# Designing a minibinder for the delta subunit of DNA polymerase III

This site posed a mixed chemical problem. Leucine, isoleucine and alanine side chains lay among arginines and acidic residues, so a binder had to cover nonpolar surface without stranding charged groups away from water. The target was DNA polymerase III subunit delta from Rhodobacterales, possibly a single domain of it, and the binder had 65 residues. Nothing was tested at the bench: all structures and binding effects were computed.

Target sequence: MTDARDPLHSLRRPRLLVQAARHGQASYRRERDLRRIAGAQAMPGPVLPALLDAEAALEQTRKTGDAGYDIARHVEVLIALMAEARRLPAPA

Starting binder: SAALRRMLRSLEEIFEESEEYERRNGLPPPGGRHDFAVSILRMLSKFMSHRQIQELLAAEDDEEI

The two are predicted to dock like this:
């Protein structure tokens, strides 16, 4: 049964990105990886919404063929997004 | 491209062998071990144009996350 608090349900991405992100789950280190995504600044708010925004921005650059699209960064964000989604508590 | 897909399958096999070796020998991953998938894609992106990257991803079916 699917968790009703699955913010990632219905998101579809090319198989290569999904497989790479799944493979990277074993190496996820929360503090290191969130810092790498946030850069010099701490994330401005709750972690999961910030990751969803970052992933959506990367996906938009992929879909438009933007020369700035960074595939490695996209996978890095997906790894964190999937890992943080698993940290959500189940509804009471 | 078929050649790129074959190369990526080989990388997946290398990842699996490395993890299996570490498990069999009781070796911890090196401190600060990086995500191999991210590192490999970053390396490949240095040798591929953005068009080649787009073609690589366009050849893949979409999958639910």

The binder was modelled as three helices followed by an acidic tail, which paired with the target strand around Arg13. Each variant carried two replacements in the binder and was compared with its parent, the best design up to that point.

## The helical core and the tail

Glu16Asp with Leu41Met was predicted to improve binding, and this variant became the parent. Binder position 16 made no steady contact in either form. In helix 2, Leu41 had rested against target Ala72 and Val75, and methionine kept these while also reaching target Leu16 and Ile71. Its longer, flexible chain probably fitted this nonpolar surface better, although neither replacement was tested alone.

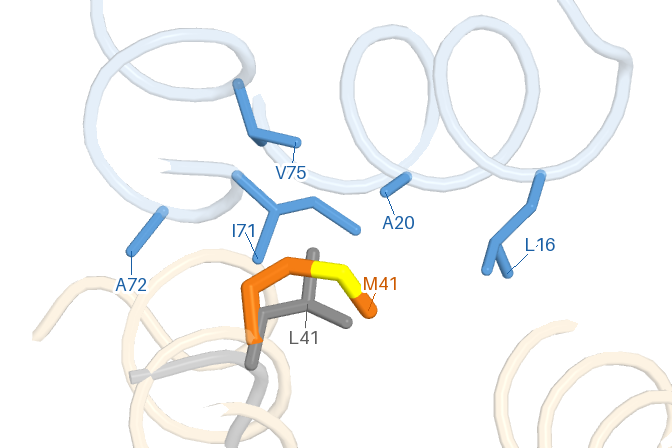
Leu41Met is shown with the old side chain in gray, the new one in orange, and target Leu16, Ala20, Ile71, Ala72 and Val75 in blue. Throughout, dashed lines are the polar contacts of just the one model drawn; the text follows the consensus of the predictions, so the two can differ.

Phe36Leu with Leu57Tyr was predicted to be strongly deleterious and was dropped. The variant could not be placed reliably on the target. In the parent, Phe36 only grazed target His23, whereas Leu57 in helix 3 nestled among target Pro14, Leu16, Leu17, Arg62, Tyr69 and Ile71. A bulky ring with a polar hydroxyl may not have fitted that pocket.

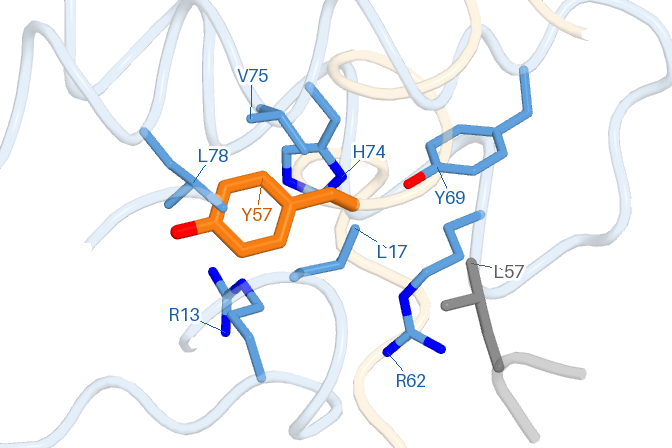
Leu57Tyr is overlaid on the parent's pose, near target Leu17, Arg62, Tyr69, His74 and Val75.

Leu57Ala with Asp62Asn underperformed in silico, so the parent stayed. Alanine retained contact only with target Arg62. In the tail, Asn62 kept the backbone hydrogen bond to target Arg12 but no longer lay against Arg13. Polar contacts from binder Arg42 and His50 also disappeared. An underfilled pocket at binder position 57 seemed the likeliest cause.

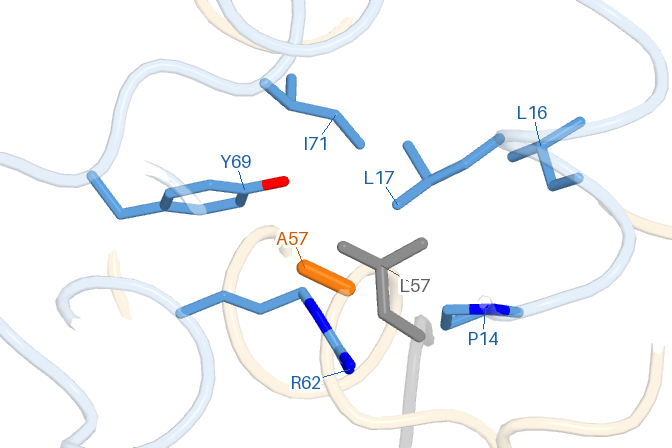
Leu57Ala is shown among target Pro14, Leu16, Leu17, Arg62, Tyr69 and Ile71.

For His50Tyr with Asp61Trp, the predicted effect was negative, and neither was kept. Binder His50 in helix 3 had hydrogen-bonded to the backbone of target Gly65 and Asp66, and tyrosine kept only the Asp66 bond. Trp61 preserved the tail's main-chain bond to target Arg15 and added packing against it. The lost bond may have mattered, but the contacts gave no clear explanation.

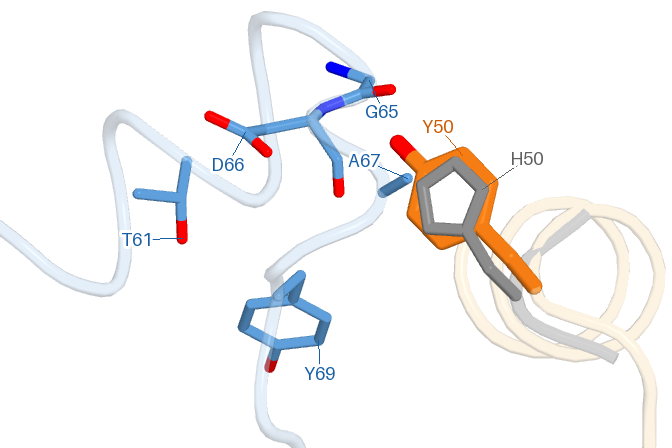
His50Tyr is shown beside target Thr61, Gly65, Asp66, Ala67 and Tyr69.

The variant with Phe15Gln and Glu63Asp was predicted to bind more weakly and was discarded. In helix 1, Gln15 still touched target His23 but lost Ala20. In the binder's strand, the shorter Asp63 kept its salt bridge to target Arg22, but lost the one to Arg15 and a hydrogen bond to Gln19. Either the missing aromatic ring or the shorter reach could have contributed.

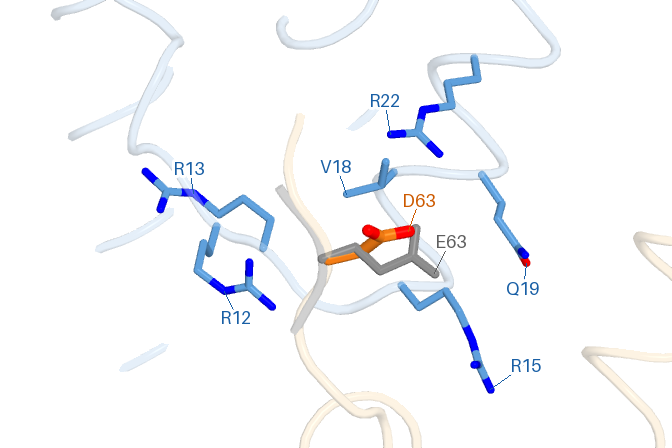
Glu63Asp is shown with target Arg13, Arg15, Val18, Gln19 and Arg22.

Ala37Leu with Asp62Pro was predicted to impair binding severely, and the parent was retained. No dependable bound arrangement emerged, so any explanation was tentative. Leucine may have crowded target Ala20, against which the small Ala37 of helix 2 had sat. Proline, which lacks an amide hydrogen and restricts the backbone, may have distorted the strand beside target Arg12.

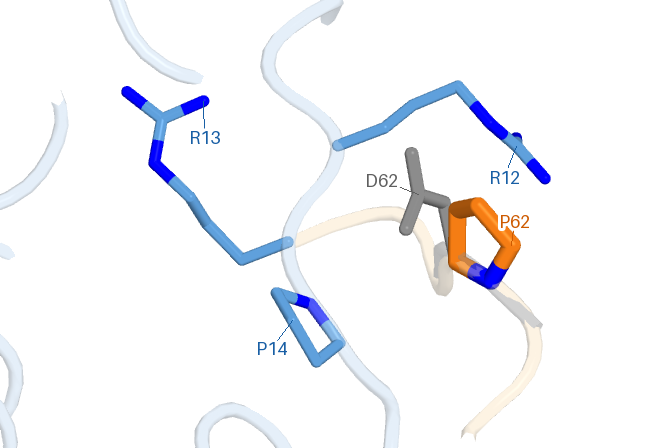
Asp62Pro is shown next to target Arg12, Arg13 and Pro14.

Glu63Gln with Ile65Leu was predicted to be neutral and was not adopted. Gln63 gave up the salt bridges to target Arg15 and Arg22, while the terminal Leu65 added contacts with target Leu8 and Leu78. Both positions kept their main-chain pairing. Either the bridges contributed little or the new packing offset their loss.

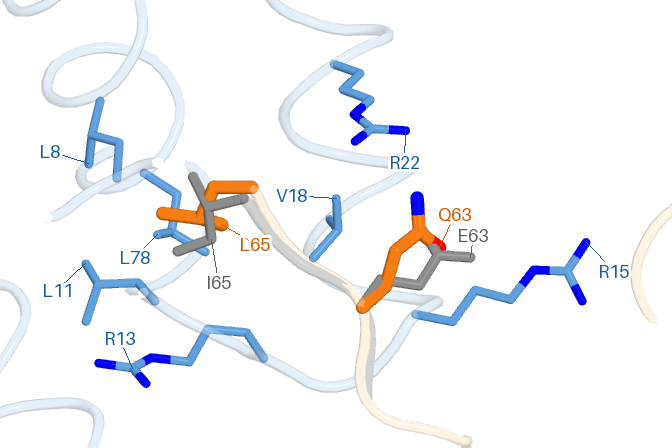
Ile65Leu and Glu63Gln are shown with target Leu8, Leu11, Arg13, Arg15, Arg22 and Leu78.

## Helix 2 and the binder's loops

Gly31Asp with Ser45Met outperformed the parent in silico, and both were carried forward. In the loop before helix 2, Asp31 gained a backbone hydrogen bond to target Ser27. Binder Ser45 had scarcely reached target Ile71, whereas methionine lay against both Asp70 and Ile71. Helix 1 also gained packing, although binder Arg42 lost its salt bridge and His50 a hydrogen bond. The wider coverage plausibly outweighed those losses.

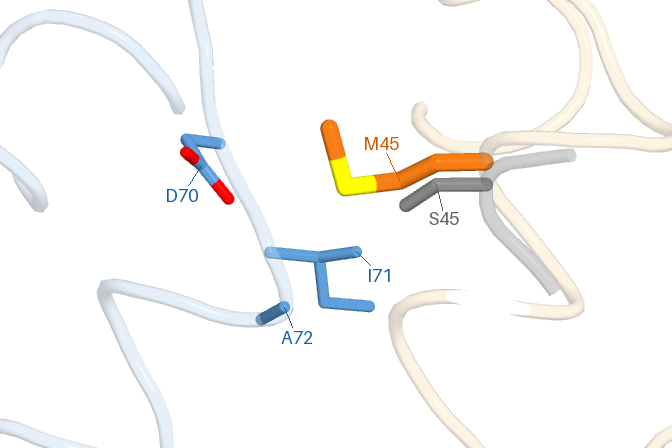
Ser45Met is shown beside target Asp70, Ile71 and Ala72.

His34Arg with Glu60Asp had a large positive predicted effect and gave the next parent. In helix 2, Arg34 formed salt bridges with target Asp33 and Glu76, which histidine had not. Its long, positively charged side chain apparently suited these acids despite the nearby target Arg32 and Arg36. In the loop after helix 3, Asp60 hydrogen-bonded to the backbone of target Arg15 as well as Leu16. Binder Glu12 gained contacts with target Leu16, and binder Asp16 a salt bridge to target Arg15. The credit could not be divided between the replacements.

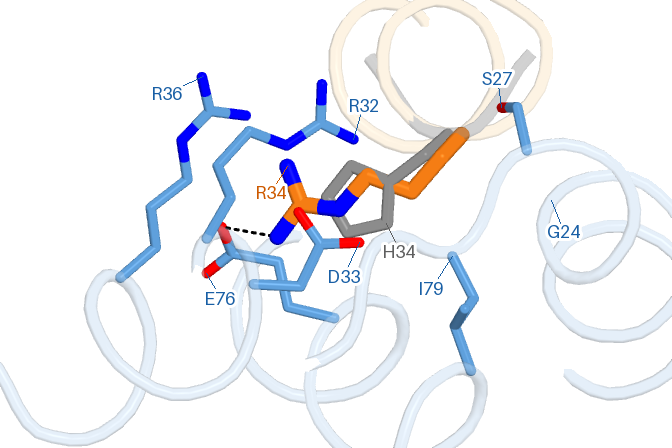
His34Arg is shown among target Ser27, Arg32, Asp33, Arg36, Glu76 and Ile79.

Arg34Ser with Asp61Glu was predicted to be deleterious and was set aside. Serine gained a hydrogen bond to target Arg32, but lost the bridges to Asp33 and Glu76 and the contact with Ile79. Binder Glu61 made the same main-chain bond as before, which pointed to the missing arginine as the probable cause.

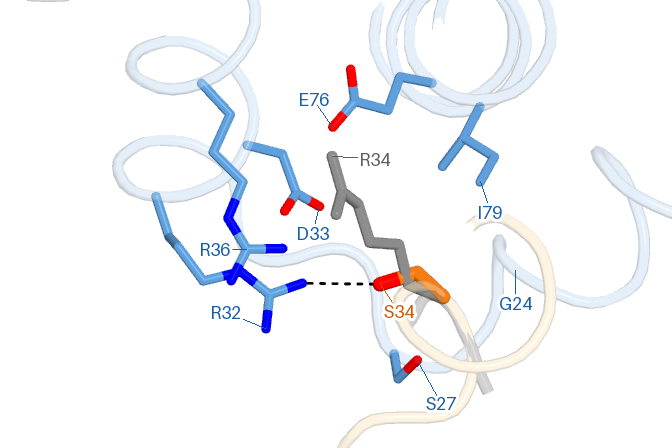
Arg34Ser is shown with target Gly24, Ser27, Arg32, Asp33 and Glu76.

Asp62Tyr with Ile65Pro left predicted binding about the same, and the parent stood. Tyr62 traded the backbone bond to target Arg12 for packing along Arg12 to Pro14 and a hydrogen bond to target Arg62. Pro65 lost the main-chain bond to target Leu11 and some packing, and binder Asp16 lost its salt bridge. Gains and losses may have cancelled, or the tail's tip may simply have been tolerant.

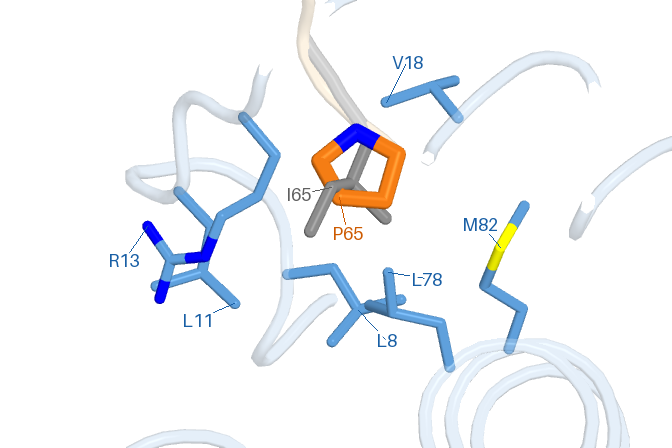
Ile65Pro is shown near target Leu8, Leu11, Arg13 and Met82.

Ser18Ala with Arg33Pro was predicted to impair binding and was not kept. Binder position 18 only brushed target His23 in either form. Near the start of helix 2, Arg33 had lain against target His23 and Ala26 and made a backbone hydrogen bond to Ser27, whereas proline held no steady contact. Binder Glu12 also lost contacts. Proline probably unsettled this edge of the interface.

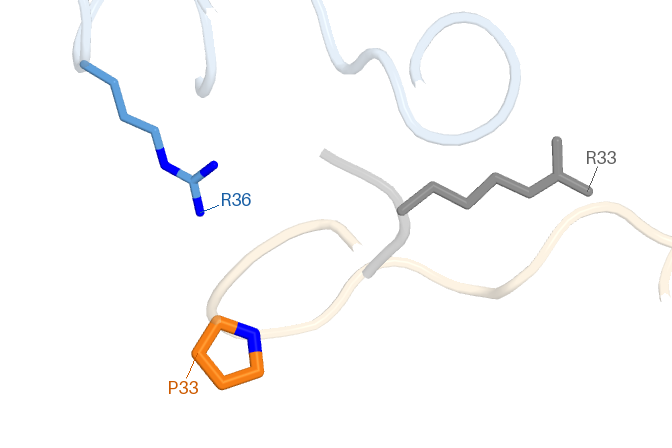
Arg33Pro is shown near target Arg36, with the parent overlaid on the variant's pose.

Gly32Ala with Arg33Pro also underperformed in silico, leaving the parent in place. Neither new residue held on to the target. Binder Glu19 lost its hydrogen bond to target His23, although binder Ser18 gained one. The recurrence with a different partner strengthened the case against proline here without isolating it.

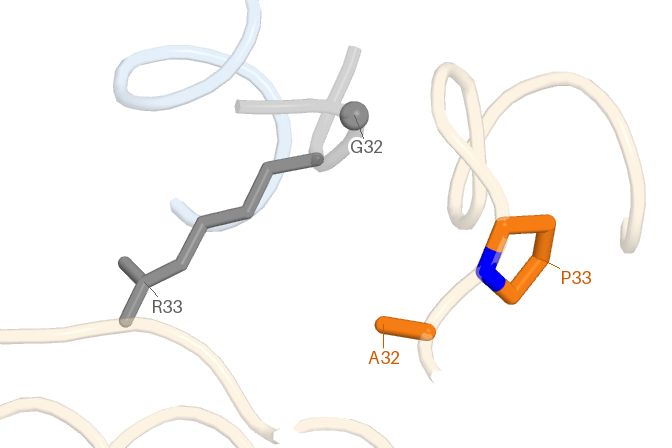
Arg33Pro and Gly32Ala are shown with the parent overlaid on the variant's pose and no target residue near enough to draw.

For Pro29Glu with Asp61Thr, the predicted effect was neutral, and neither was adopted. The loop contact between binder position 29 and target Ala26 faded, while Thr61 kept the main-chain bond to target Arg15. Elsewhere in the binder, His50 gained hydrogen bonds and Asp16 lost its salt bridge. Every residue tried at position 61 preserved the main-chain bond, suggesting that its role lay mainly in the backbone.

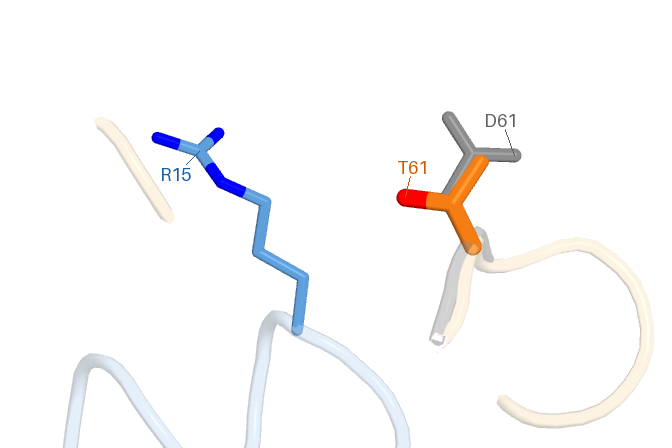
Asp61Thr is shown beside target Arg15.

## Helix 1 and the start of the tail

The variant with Leu11Met and Phe15Leu was predicted to bind far more weakly and was rejected. Binder Met11 still touched target Leu16, and binder Leu15 still met target Gln19, Ala20 and His23, so the contacts did not explain the drop. Both variants lacking Phe15 fared worse, hinting that its flat ring suited the surface around target His23, but each carried a second replacement.

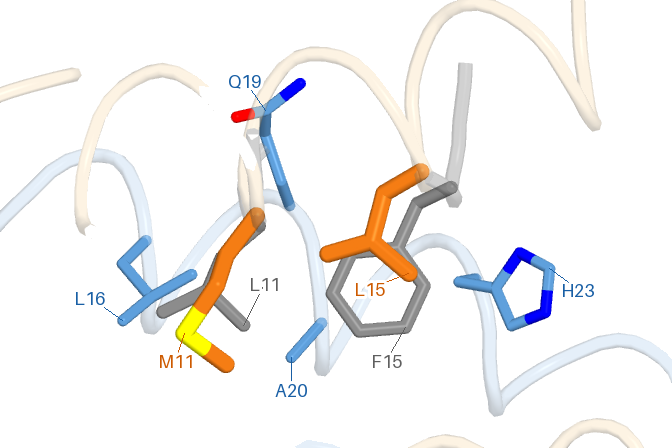
Phe15Leu and Leu11Met are shown with target Leu16, Gln19, Ala20 and His23.

Asp16Tyr with Asp60Val had a negative predicted effect and was not carried forward. Tyr16 lost the salt bridge to target Arg15. Val60 still touched target Pro14 and Arg15, but its side chain could not accept hydrogen bonds from the backbone of Arg15 and Leu16. Binder Glu12 lost contacts too. This patch seemed to favor carboxylates over hydrophobic bulk.

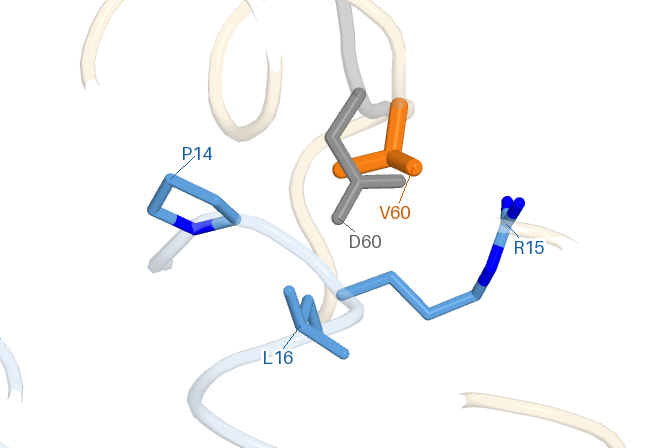
Asp60Val is shown beside target Pro14, Arg15 and Leu16.

## The interface as a whole

The best design combined Glu16Asp, Gly31Asp, His34Arg, Leu41Met, Ser45Met and Glu60Asp, and it was predicted to bind far more tightly than the starting binder.

Final binder: SAALRRMLRSLEEIFDESEEYERRNGLPPPDGRRDFAVSIMRMLMKFMSHRQIQELLAADDDEEI

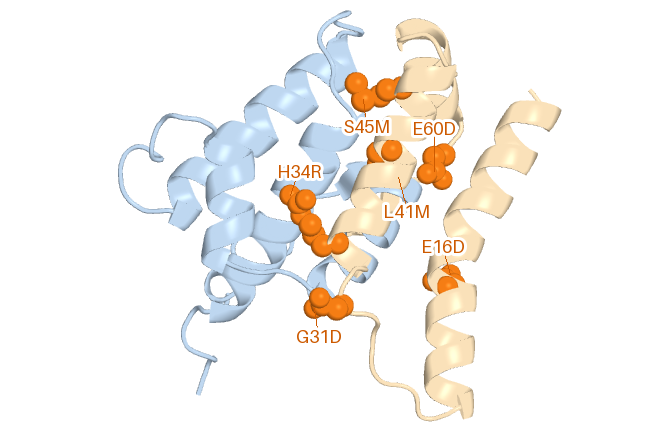
The whole final complex is shown with the target in pale blue, the binder in pale orange, and side chains that differ from the start as orange spheres.

Because replacements came in pairs, the preferences of single positions remained inferences. At the center, the predictions favored fitted nonpolar side chains: leucine at binder position 57 in the pocket by target Leu17 and Tyr69, methionines at 41 and 45 around target Ile71, and phenylalanine at 15 against target Ala20 and His23.

Around that core, they favored arginine at binder position 34 to reach target Asp33 and Glu76, aspartate at 60 to accept hydrogen bonds from the target backbone, and acidic groups near target Arg15. The tail paired through its main chain and tolerated some side-chain changes. The predictions argued against shrinking or greatly enlarging binder Leu57, removing the ring at 15, giving up the charges at 34 and 60, and placing proline at 33 or 62.